# Reading a charged, crowded epitope: an antibody Fv against a *Vulcanisaeta* metallophosphoesterase

The chemical problem here is a surface where opposite charges sit almost side by side. The target is a metallophosphoesterase family protein from *Vulcanisaeta*, and the antibody addresses a helical stretch running from D72 to E80, plus nearby loops and a short strand. Acidic D72, E73, E80, D88 and D89 are interleaved with basic R77, R79, K85 and R130, while P76 and P122 offer small nonpolar patches. A binder side chain must therefore meet the right charge without crowding the wrong one.

Both the structures and the direction of every binding change described here are computed predictions, and no measurement has confirmed them.

Target sequence: MVARILATADIHSPKYFPRFREAVKGLGRFDAIFIAGDLMKEGKIEGLKILINELKKLSDTIIAVPGNEEYDEVMPRARELDVIKWLDDDVIKLTINDVTLRIIGSKGSLERPTTWQLKHIPHITDTYRRRVEWLKKTINSSRELTILLMHYTPTFKTLQGEDQGFGRVLGGLGI

Starting Fv, heavy chain then light chain: VH: QVQLKESGPGLVAPSQSLSITCTVSGFPPTEYSVHWVRQPPGKGLEWLGVIYRSEKTYYNSALMSRLSINRDNSKSQVFLKLNSLQTDDTAIYYCARASSSDQYAFGYWGQGTLVTVSA VL: DIQMTQSPASLSASVGETVTITCRASENVGNKLAWYQHKQGKSPQLLVYNKLELLEGVPSRFSGSGSGTQFSLKINSLQPEDFGSYYCQHLYKIPPTFGGGTKLEIK

Backbone model:
Amino acid sequence: MVARILATADIHSPKYFPRFREAVKGLGRFDAIFIAGDLMKEGKIEGLKILINELKKLSDTIIAVPGNEEYDEVMPRARELDVIKWLDDDVIKLTINDVTLRIIGSKGSLERPTTWQLKHIPHITDTYRRRVEWLKKTINSSRELTILLMHYTPTFKTLQGEDQGFGRVLGGLGI
Amino acid sequence: QVQLKESGPGLVAPSQSLSITCTVSGFPPTEYSVHWVRQPPGKGLEWLGVIYRSEKTYYNSALMSRLSINRDNSKSQVFLKLNSLQTDDTAIYYCARASSSDQYAFGYWGQGTLVTVSA
Amino acid sequence: DIQMTQSPASLSASVGETVTITCRASENVGNKLAWYQHKQGKSPQLLVYNKLELLEGVPSRFSGSGSGTQFSLKINSLQPEDFGSYYCQHLYKIPPTFGGGTKLEIK
Repeated sequence: MVARILATADIHSPKYFPRFREAVKGLGRFDAIFIAGDLMKEGKIEGLKILINELKKLSDTIIAVPGNEEYDEVMPRARELDVIKWLDDDVIKLTINDVTLRIIGSKGSLERPTTWQLKHIPHITDTYRRRVEWLKKTINSSRELTILLMHYTPTFKTLQGEDQGFGRVLGGLGI
Repeated sequence: QVQLKESGPGLVAPSQSLSITCTVSGFPPTEYSVHWVRQPPGKGLEWLGVIYRSEKTYYNSALMSRLSINRDNSKSQVFLKLNSLQTDDTAIYYCARASSSDQYAFGYWGQGTLVTVSA
Repeated sequence: DIQMTQSPASLSASVGETVTITCRASENVGNKLAWYQHKQGKSPQLLVYNKLELLEGVPSRFSGSGSGTQFSLKINSLQPEDFGSYYCQHLYKIPPTFGGGTKLEIK
């Protein structure tokens, strides 16, 4: 049994929406779509609505994590649209073609917060530390088939040292 | 330093309109949403509405027919207007801002202004 | 609208005790839950938002826990300055509704 998954990130709708639409043209429908953040540009819900109209044509199951462009204050409005299942340091189980997947979604962490983040987000360093601890615990809590959906990669050396991610989807579905 | 301060009429008659001004400083009102919250005497906090940095507004559904929120960016002011006042609109009115763009909870509050609706 | 049910409505405790206040959401709100302290004559003060975020200046004796629909605020080693009212608020969807409040009184 084969699942068709679309994985993407950084559409910044409407900025790169035309490029996204061209890329998916003629591909048909997918069993699920995973989006690793930055769906909209500058927190503007109108750009998200444009993208959603296209995503609905491609799948009934759309899962995303917030990125840098998904401002926390905008997210209640984004969730109200009820099309995308948003994972913000959260876990969901999803069954596709009789295969159950555990999806862990997080914005992720940088090894060092950016200068902007240090200036504008209180306690960002502590937030990153707690998120890494939560991710480690959650990943290790089960042997189920798991997908990590992250905007940033973890910053610790576990190892090969993924030092800075800016958008990442870990899809291991042959498992 | 982020500050918000409410200025209101104090006492207003029923059926009239309430106007409250939230003057903000330490941040541009175009970069953060501003919320309105009230507390009637002896009761809990009630969210009234929000104006986003884009000027899009959302309101408490029970009040949306009487409530409007506007902003004057040049004066760094956000306005609350509540029409057709009733005595149960008596409350302390607050404006509030999110702690940061990545922490939506209300980290900054004005000191509040008491509005009494009485004949 | 998501309804937030707080319990208890009032609570008496002595200095040095540990107290727990609970909040239940009518729908899953993930981890998008805030706790506020509100003392009479003062503005509300944010204590905890999202169990992964700590607020500057909040004493470590305060801690939030829970996710989904069940949340708790725990105050270890209660101090005289901790009495007042406490409110939960979800920030998951519009409108971001508050709980009914818990009045914490010191014996």

Binder residues carry the prefix H: or L:, and residues without a prefix belong to the target. Numbering simply counts along each chain as shown, not by an antibody scheme. The starting Fv is the first reference, and each round changes the current reference.

## 1. L to W at position L:91

L91 sits in CDR-L3, where its side chain only grazes target P76 and R79. The mutation swaps a medium-sized aliphatic group for the largest aromatic one.

W91 is a far poorer predicted binder, so the starting Fv remains the reference. The model no longer settles on a trustworthy placement, which leaves no new contacts to interpret. A likely reason is size: tryptophan may be too bulky for this part of the loop.

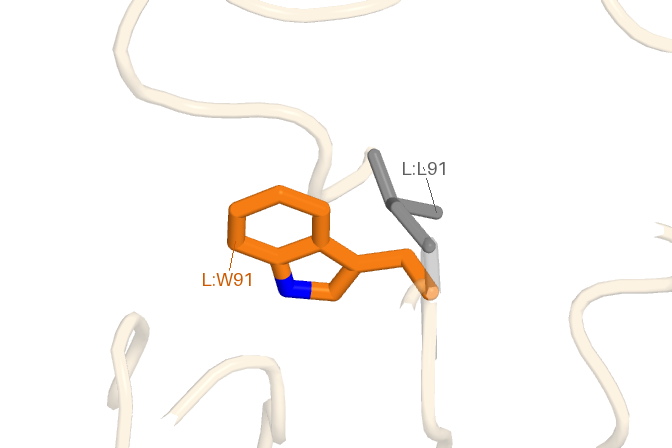
L to W at position L:91, with the old side chain in gray and the new one in orange; no target residue, which would be blue, is close enough to be drawn. Throughout, dashed lines are the polar contacts of just the one model drawn; the discussion ignores those that don't recur across predictions.

## 2. S to A at position H:33

S33 lies in CDR-H1 and makes two hydrogen bonds to target E73, one from its backbone and one from its side chain. Alanine is similar in size but has no hydroxyl.

This mutation is predicted to diminish binding, and the reference stays as it was. A33 merely brushes E73, and both hydrogen bonds are gone. Elsewhere, H:D102 loses its salt bridge with K107 and its packing against I121, and H:Y104 loses a backbone hydrogen bond to D72. The missing hydroxyl probably contributes, since acidic E73 favors a polar partner, but the wider losses mean it may not be the whole story.

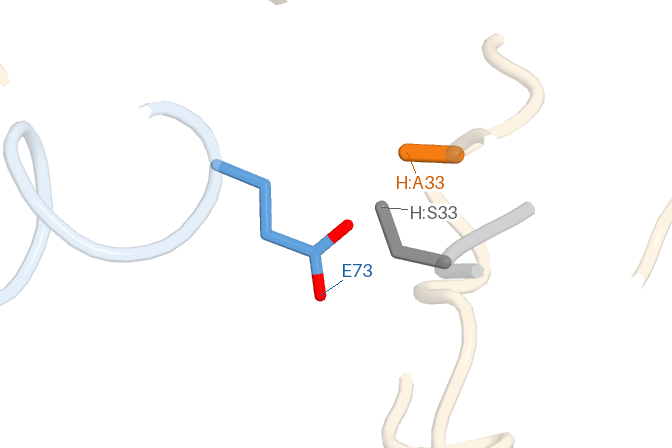
S to A at position H:33, shown beside target E73.

## 3. Y to W at position H:52

Y52, in CDR-H2, packs against target R77, and its side chain hydrogen-bonds to the backbone of E73. Tryptophan keeps the aromatic character but brings a larger ring system.

Predicted binding is essentially unchanged, so the mutation is not carried forward. W52 still packs on R77 and adds contact with V74, but the hydrogen bond to E73 disappears. The plausible reading is an even trade, with extra nonpolar surface making up for a lost polar contact.

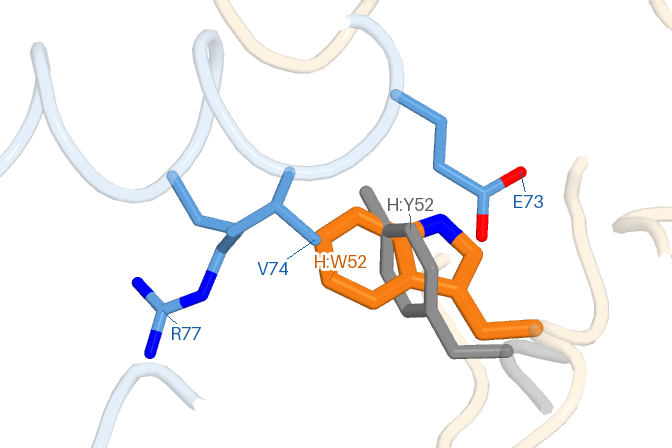
Y to W at position H:52, with target E73, V74 and R77.

## 4. K to H at position L:32

K32, in CDR-L1, sits among mixed charges. It forms salt bridges with target D72 and D88 and packs against D88 and R79, although its positive charge is also close to that of R79. Histidine is shorter and mostly neutral at ordinary pH.

H32 is a poorer predicted binder, and the starting Fv is still the reference. The new ring keeps the packing on R79 and D88 but makes neither salt bridge. Two others appear nearby, L:K51 with D89 and L:E53 with R130, while H:D102 loses its bridge to K107, H:Y104 its backbone hydrogen bond to D72, and L:E56 its packing on H123. The weaker positive charge next to two aspartates is the likeliest cause.

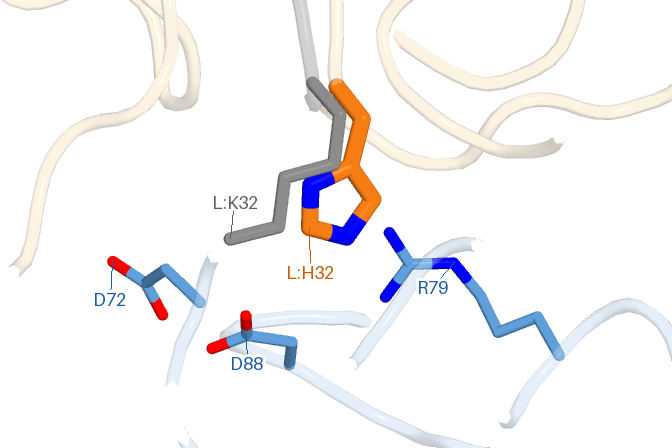
K to H at position L:32, with target D72, R79 and D88.

## 5. I to Y at position L:94

I94 is in CDR-L3 and packs on target P76, a purely nonpolar contact. Tyrosine is larger, and it adds an aromatic ring and a hydroxyl.

Predicted binding is improved, and Y94 becomes part of the new reference. Its side chain now hydrogen-bonds to the backbone of E73 and packs on both P76 and R77. The whole binder also shifts on the target: L:K51 gains packing on D89 and W134, and L:L91 on P76, while H:R53 gives up its contacts with Y71 and E73 and H:D102 its salt bridge with K107. Tyrosine probably suits the spot because it can cover the proline and satisfy a polar group at once, though the shift may account for some of the gain.

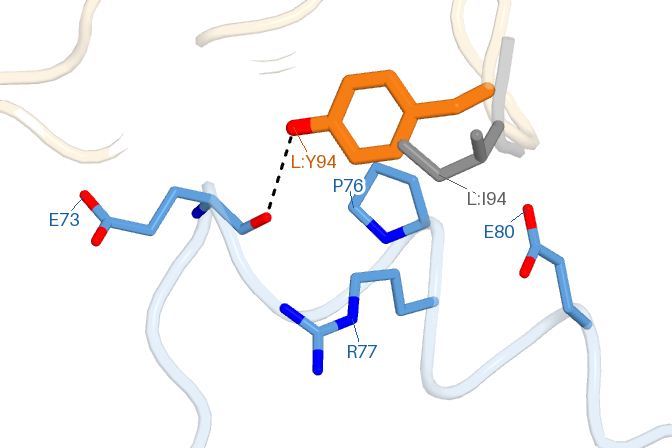
I to Y at position L:94, with target E73, P76, R77 and E80.

## 6. K to F at position L:93

K93, the neighbor of the new Y94, packs on target R79 and E80 and forms a salt bridge with D82. Phenylalanine replaces that charged chain with a nonpolar ring.

The mutation is predicted to reduce binding severely, and the reference keeps K93. The model finds no placement it can trust, so there are no new contacts to compare. Losing a positive charge that faces E80 and D82 is a reasonable explanation, since phenylalanine offers those acids nothing in return.

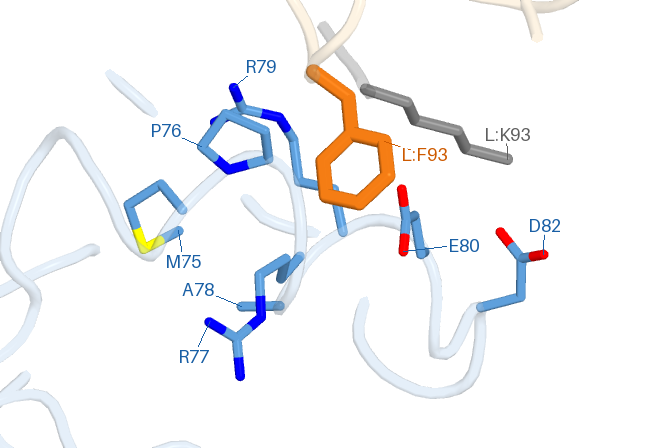
K to F at position L:93, with the variant laid onto the earlier design's pose, near target R79, E80 and D82.

## 7. K to Y at position L:32

This round returns to CDR-L1. In the current reference, K32 packs on target R79 and D88 and keeps a salt bridge with D88. Tyrosine is uncharged but can still hydrogen-bond.

Y32 is a poorer predicted binder, so lysine stays. The tyrosine holds the packing on R79 and D88 and replaces the salt bridge with a hydrogen bond to D88. The binder shifts again: H:R53 regains its contacts with Y71 and E73, but L:N31 loses its hydrogen bonds to the backbone of D88 and D89, and L:K51 its packing on W134. A neutral hydrogen bond may simply be a weaker answer to an aspartate than a full positive charge.

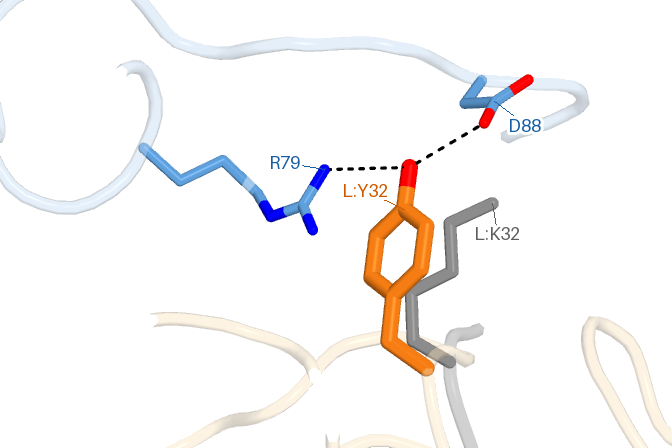
K to Y at position L:32, with target R79 and D88.

## 8. S to P at position H:100

S100 is in CDR-H3 and has only a glancing contact with target H123. Proline exchanges a small polar side chain for a compact nonpolar ring that also stiffens the backbone.

This mutation is predicted to boost binding, and P100 joins Y94 in the reference. The proline now packs properly against H123, with no other notable change in contacts. The added nonpolar surface against the histidine ring is the simplest explanation, and a stiffer loop could help as well.

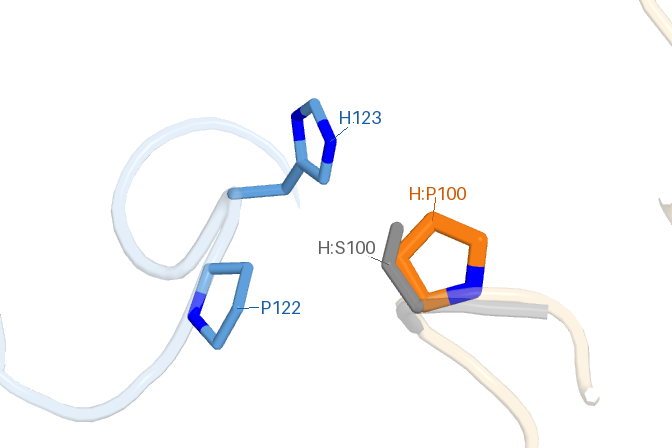
S to P at position H:100, with target P122 and H123.

## 9. E to F at position L:53

E53, in CDR-L2, lies near target R130 but makes only marginal contact with it. Phenylalanine removes the negative charge and adds an aromatic ring.

F53 is a far poorer predicted binder, and the reference is untouched. No reliable placement emerges, so the failure can't be traced to particular contacts. An acidic residue suits a neighborhood containing R130 better than a bulky nonpolar one, which is probably part of the reason.

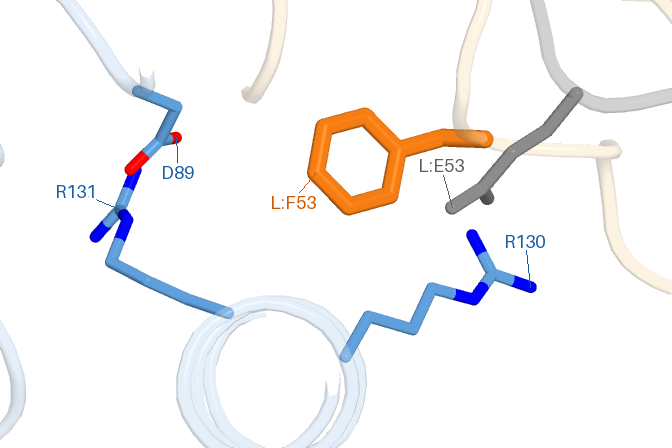
E to F at position L:53, with target D89, R130 and R131.

## 10. K to D at position L:32

K32 still packs on target R79 and D88 and bridges to D88. Aspartate reverses its charge and shortens the side chain.

Predicted binding is sharply reduced, so K32 remains. The model offers no dependable placement. Here the chemistry is easy to infer: a negative side chain facing D88 should be repelled where the lysine was attracted, and the nearby R79 evidently doesn't compensate.

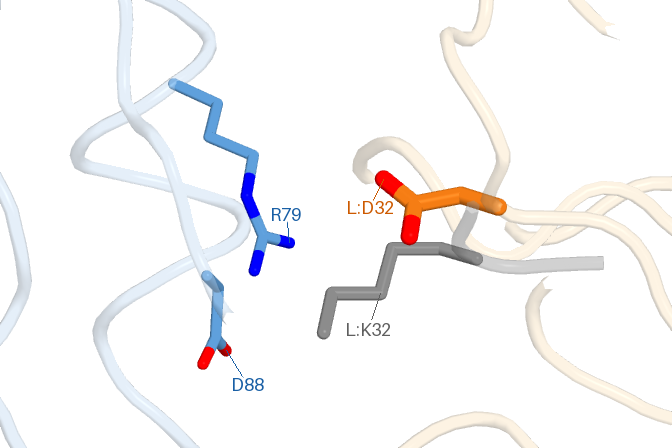
K to D at position L:32, with the variant laid onto the earlier design's pose, near target R79 and D88.

## 11. K to F at position L:32

At the same position, with the same packing and salt bridge at stake, phenylalanine tests a ring with no charge and no hydroxyl.

The mutation is predicted to diminish binding by a large margin, and the reference doesn't change. The binder is now placed differently on the target, with F32 packing on K85 and I92 instead of R79 and D88. A nonpolar ring can't answer the charge of D88, which may be why the original arrangement is not kept.

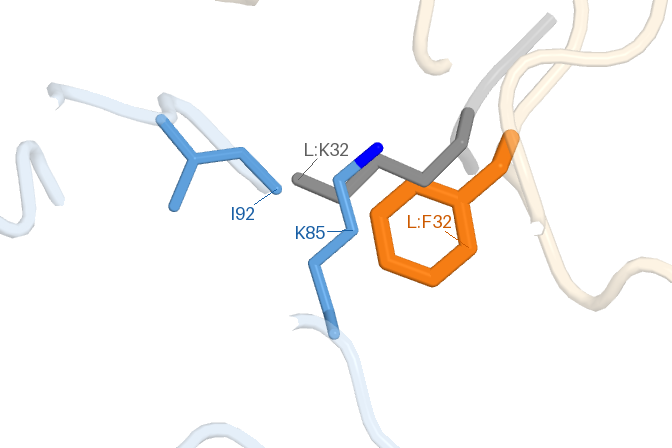
K to F at position L:32, with the old binder laid onto the new pose, near target K85 and I92.

## 12. K to T at position L:32

Threonine is small and polar, so it loses both the reach of K32 over target R79 and D88 and the charge that pairs with D88.

T32 is a much poorer predicted binder, and lysine is retained once more. No confident arrangement is found. A short, neutral side chain probably can't replace either the packing or the salt bridge.

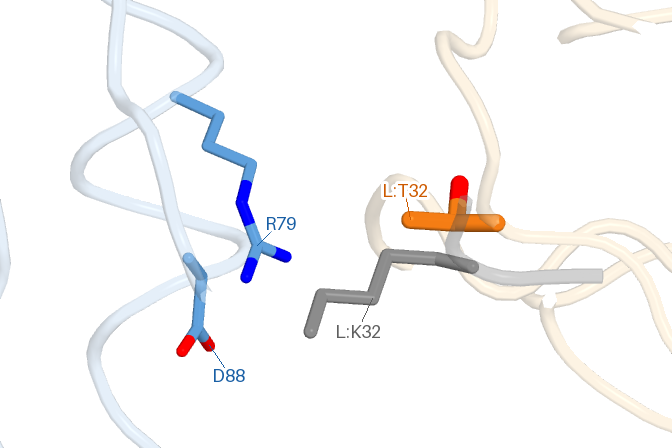
K to T at position L:32, with the variant laid onto the earlier design's pose, near target R79 and D88.

## 13. N to K at position L:31

N31 is next door in CDR-L1, and its side chain hydrogen-bonds to the backbone of target D88 and D89. Lysine is longer and positively charged, which looks attractive beside two aspartates.

Predicted binding nevertheless falls steeply, and N31 stays in the reference. With no trustworthy placement, the contacts don't explain the result. One possibility is that lysine is too long to replace the compact asparagine's hydrogen bonds, whatever its charge offers.

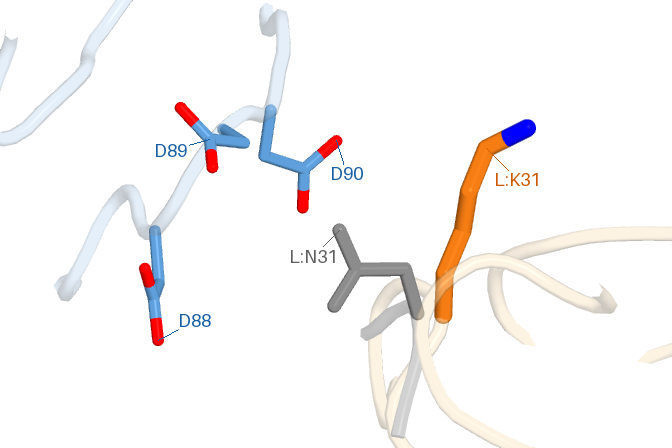
N to K at position L:31, with target D88, D89 and D90.

## 14. Y to L at position H:58

Y58, in CDR-H2, has no steady contact with the target in the current reference, although it touches R77 in the starting Fv. Leucine removes both the ring and the hydroxyl.

L58 is a poorer predicted binder, so tyrosine is kept. The leucine makes no steady contact either. Around it, L:K51 gains a salt bridge with D89, and L:Y94 trades its side chain's hydrogen bond to the E73 backbone for a backbone one to E80. These contacts don't clearly account for the drop.

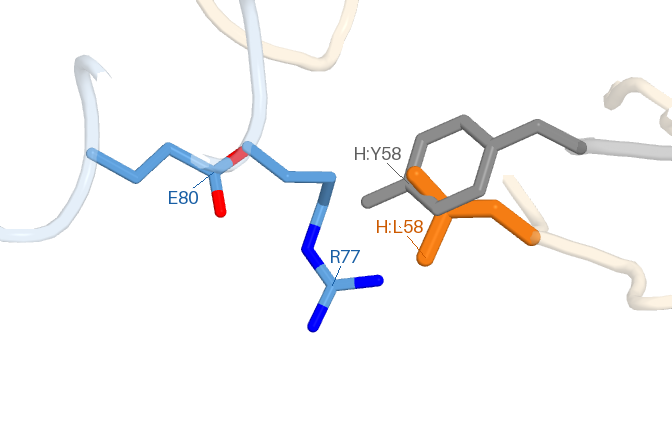
Y to L at position H:58, with target R77 and E80.

## 15. Q to P at position H:103

Q103 is in CDR-H3 and packs on target D72. Proline gives up the polar amide for a smaller, more rigid ring.

This is a better predicted binder, and P103 enters the reference. The proline packs on D72 much as glutamine did, so the visible differences lie elsewhere. The side chains of H:Y32, H:Y58 and H:Y104 gain hydrogen bonds to H123, the backbone of E73 and the backbone of D72, respectively, while L:K93 loses its packing on R79. A stiffer loop may favor this arrangement, but that is only an inference.

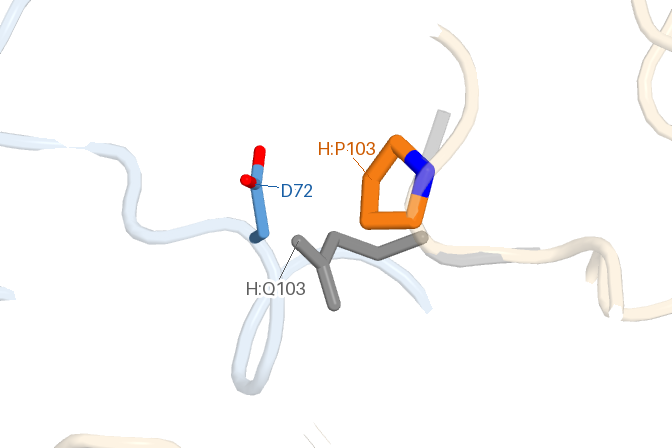
Q to P at position H:103, with target D72.

## The design that comes out on top

The best design carries I to Y at position L:94, S to P at position H:100 and Q to P at position H:103. It is a far better predicted binder than the starting Fv, and its interface is modelled with confidence.

Final Fv, heavy chain then light chain: VH: QVQLKESGPGLVAPSQSLSITCTVSGFPPTEYSVHWVRQPPGKGLEWLGVIYRSEKTYYNSALMSRLSINRDNSKSQVFLKLNSLQTDDTAIYYCARASPSDPYAFGYWGQGTLVTVSA VL: DIQMTQSPASLSASVGETVTITCRASENVGNKLAWYQHKQGKSPQLLVYNKLELLEGVPSRFSGSGSGTQFSLKINSLQPEDFGSYYCQHLYKYPPTFGGGTKLEIK

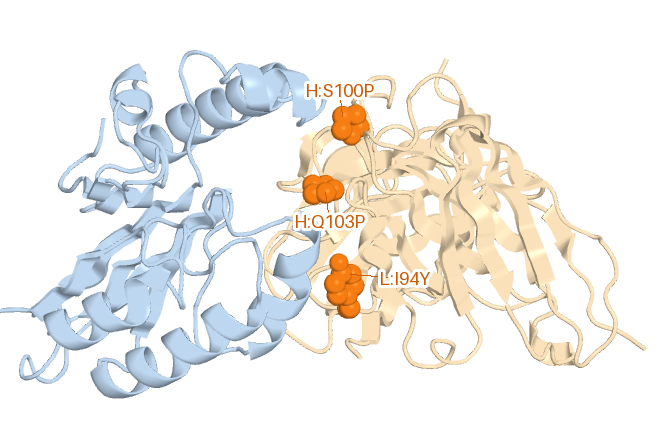
The whole final complex, with the target in pale blue, the binder in pale orange and the side chains that differ from the start as orange spheres.

## What this target wants from a binder

The predictions favor a positive, long side chain at L:32. Lysine there pairs with D88 while packing on R79, and all five replacements are predicted to be worse. Those that keep some polar ring character, histidine and tyrosine, lose less than aspartate, phenylalanine or threonine. Beside it, L:31 favors compact, hydrogen-bonding asparagine, and a positive charge alone doesn't rescue a longer side chain.

In CDR-L3, L:94 favors tyrosine, which covers P76 and R77 and reaches the E73 backbone. L:93 favors lysine near the acidic residues, and L:91 appears to have no room for tryptophan. In CDR-L2, L:53 favors glutamate, which forms a salt bridge with R130 in the final model.

On the heavy chain, proline is favored at H:100, against H123, and at H:103, against D72. H:58 favors tyrosine, which contacts E73 and R77 in the final model, although its advantage over leucine was predicted before those contacts appeared. H:52 accepts either tyrosine or tryptophan. Serine is favored over alanine at H:33, but that comparison belongs to the starting pose, and S33 is not among the final contacts.

The main things to avoid are nonpolar rings where a charged side chain faces an opposite charge, negative charge next to D88, and added bulk at tight loop positions. Aromatic residues do well here when they can also hydrogen-bond, as at L:94, but they are not a general remedy for this surface.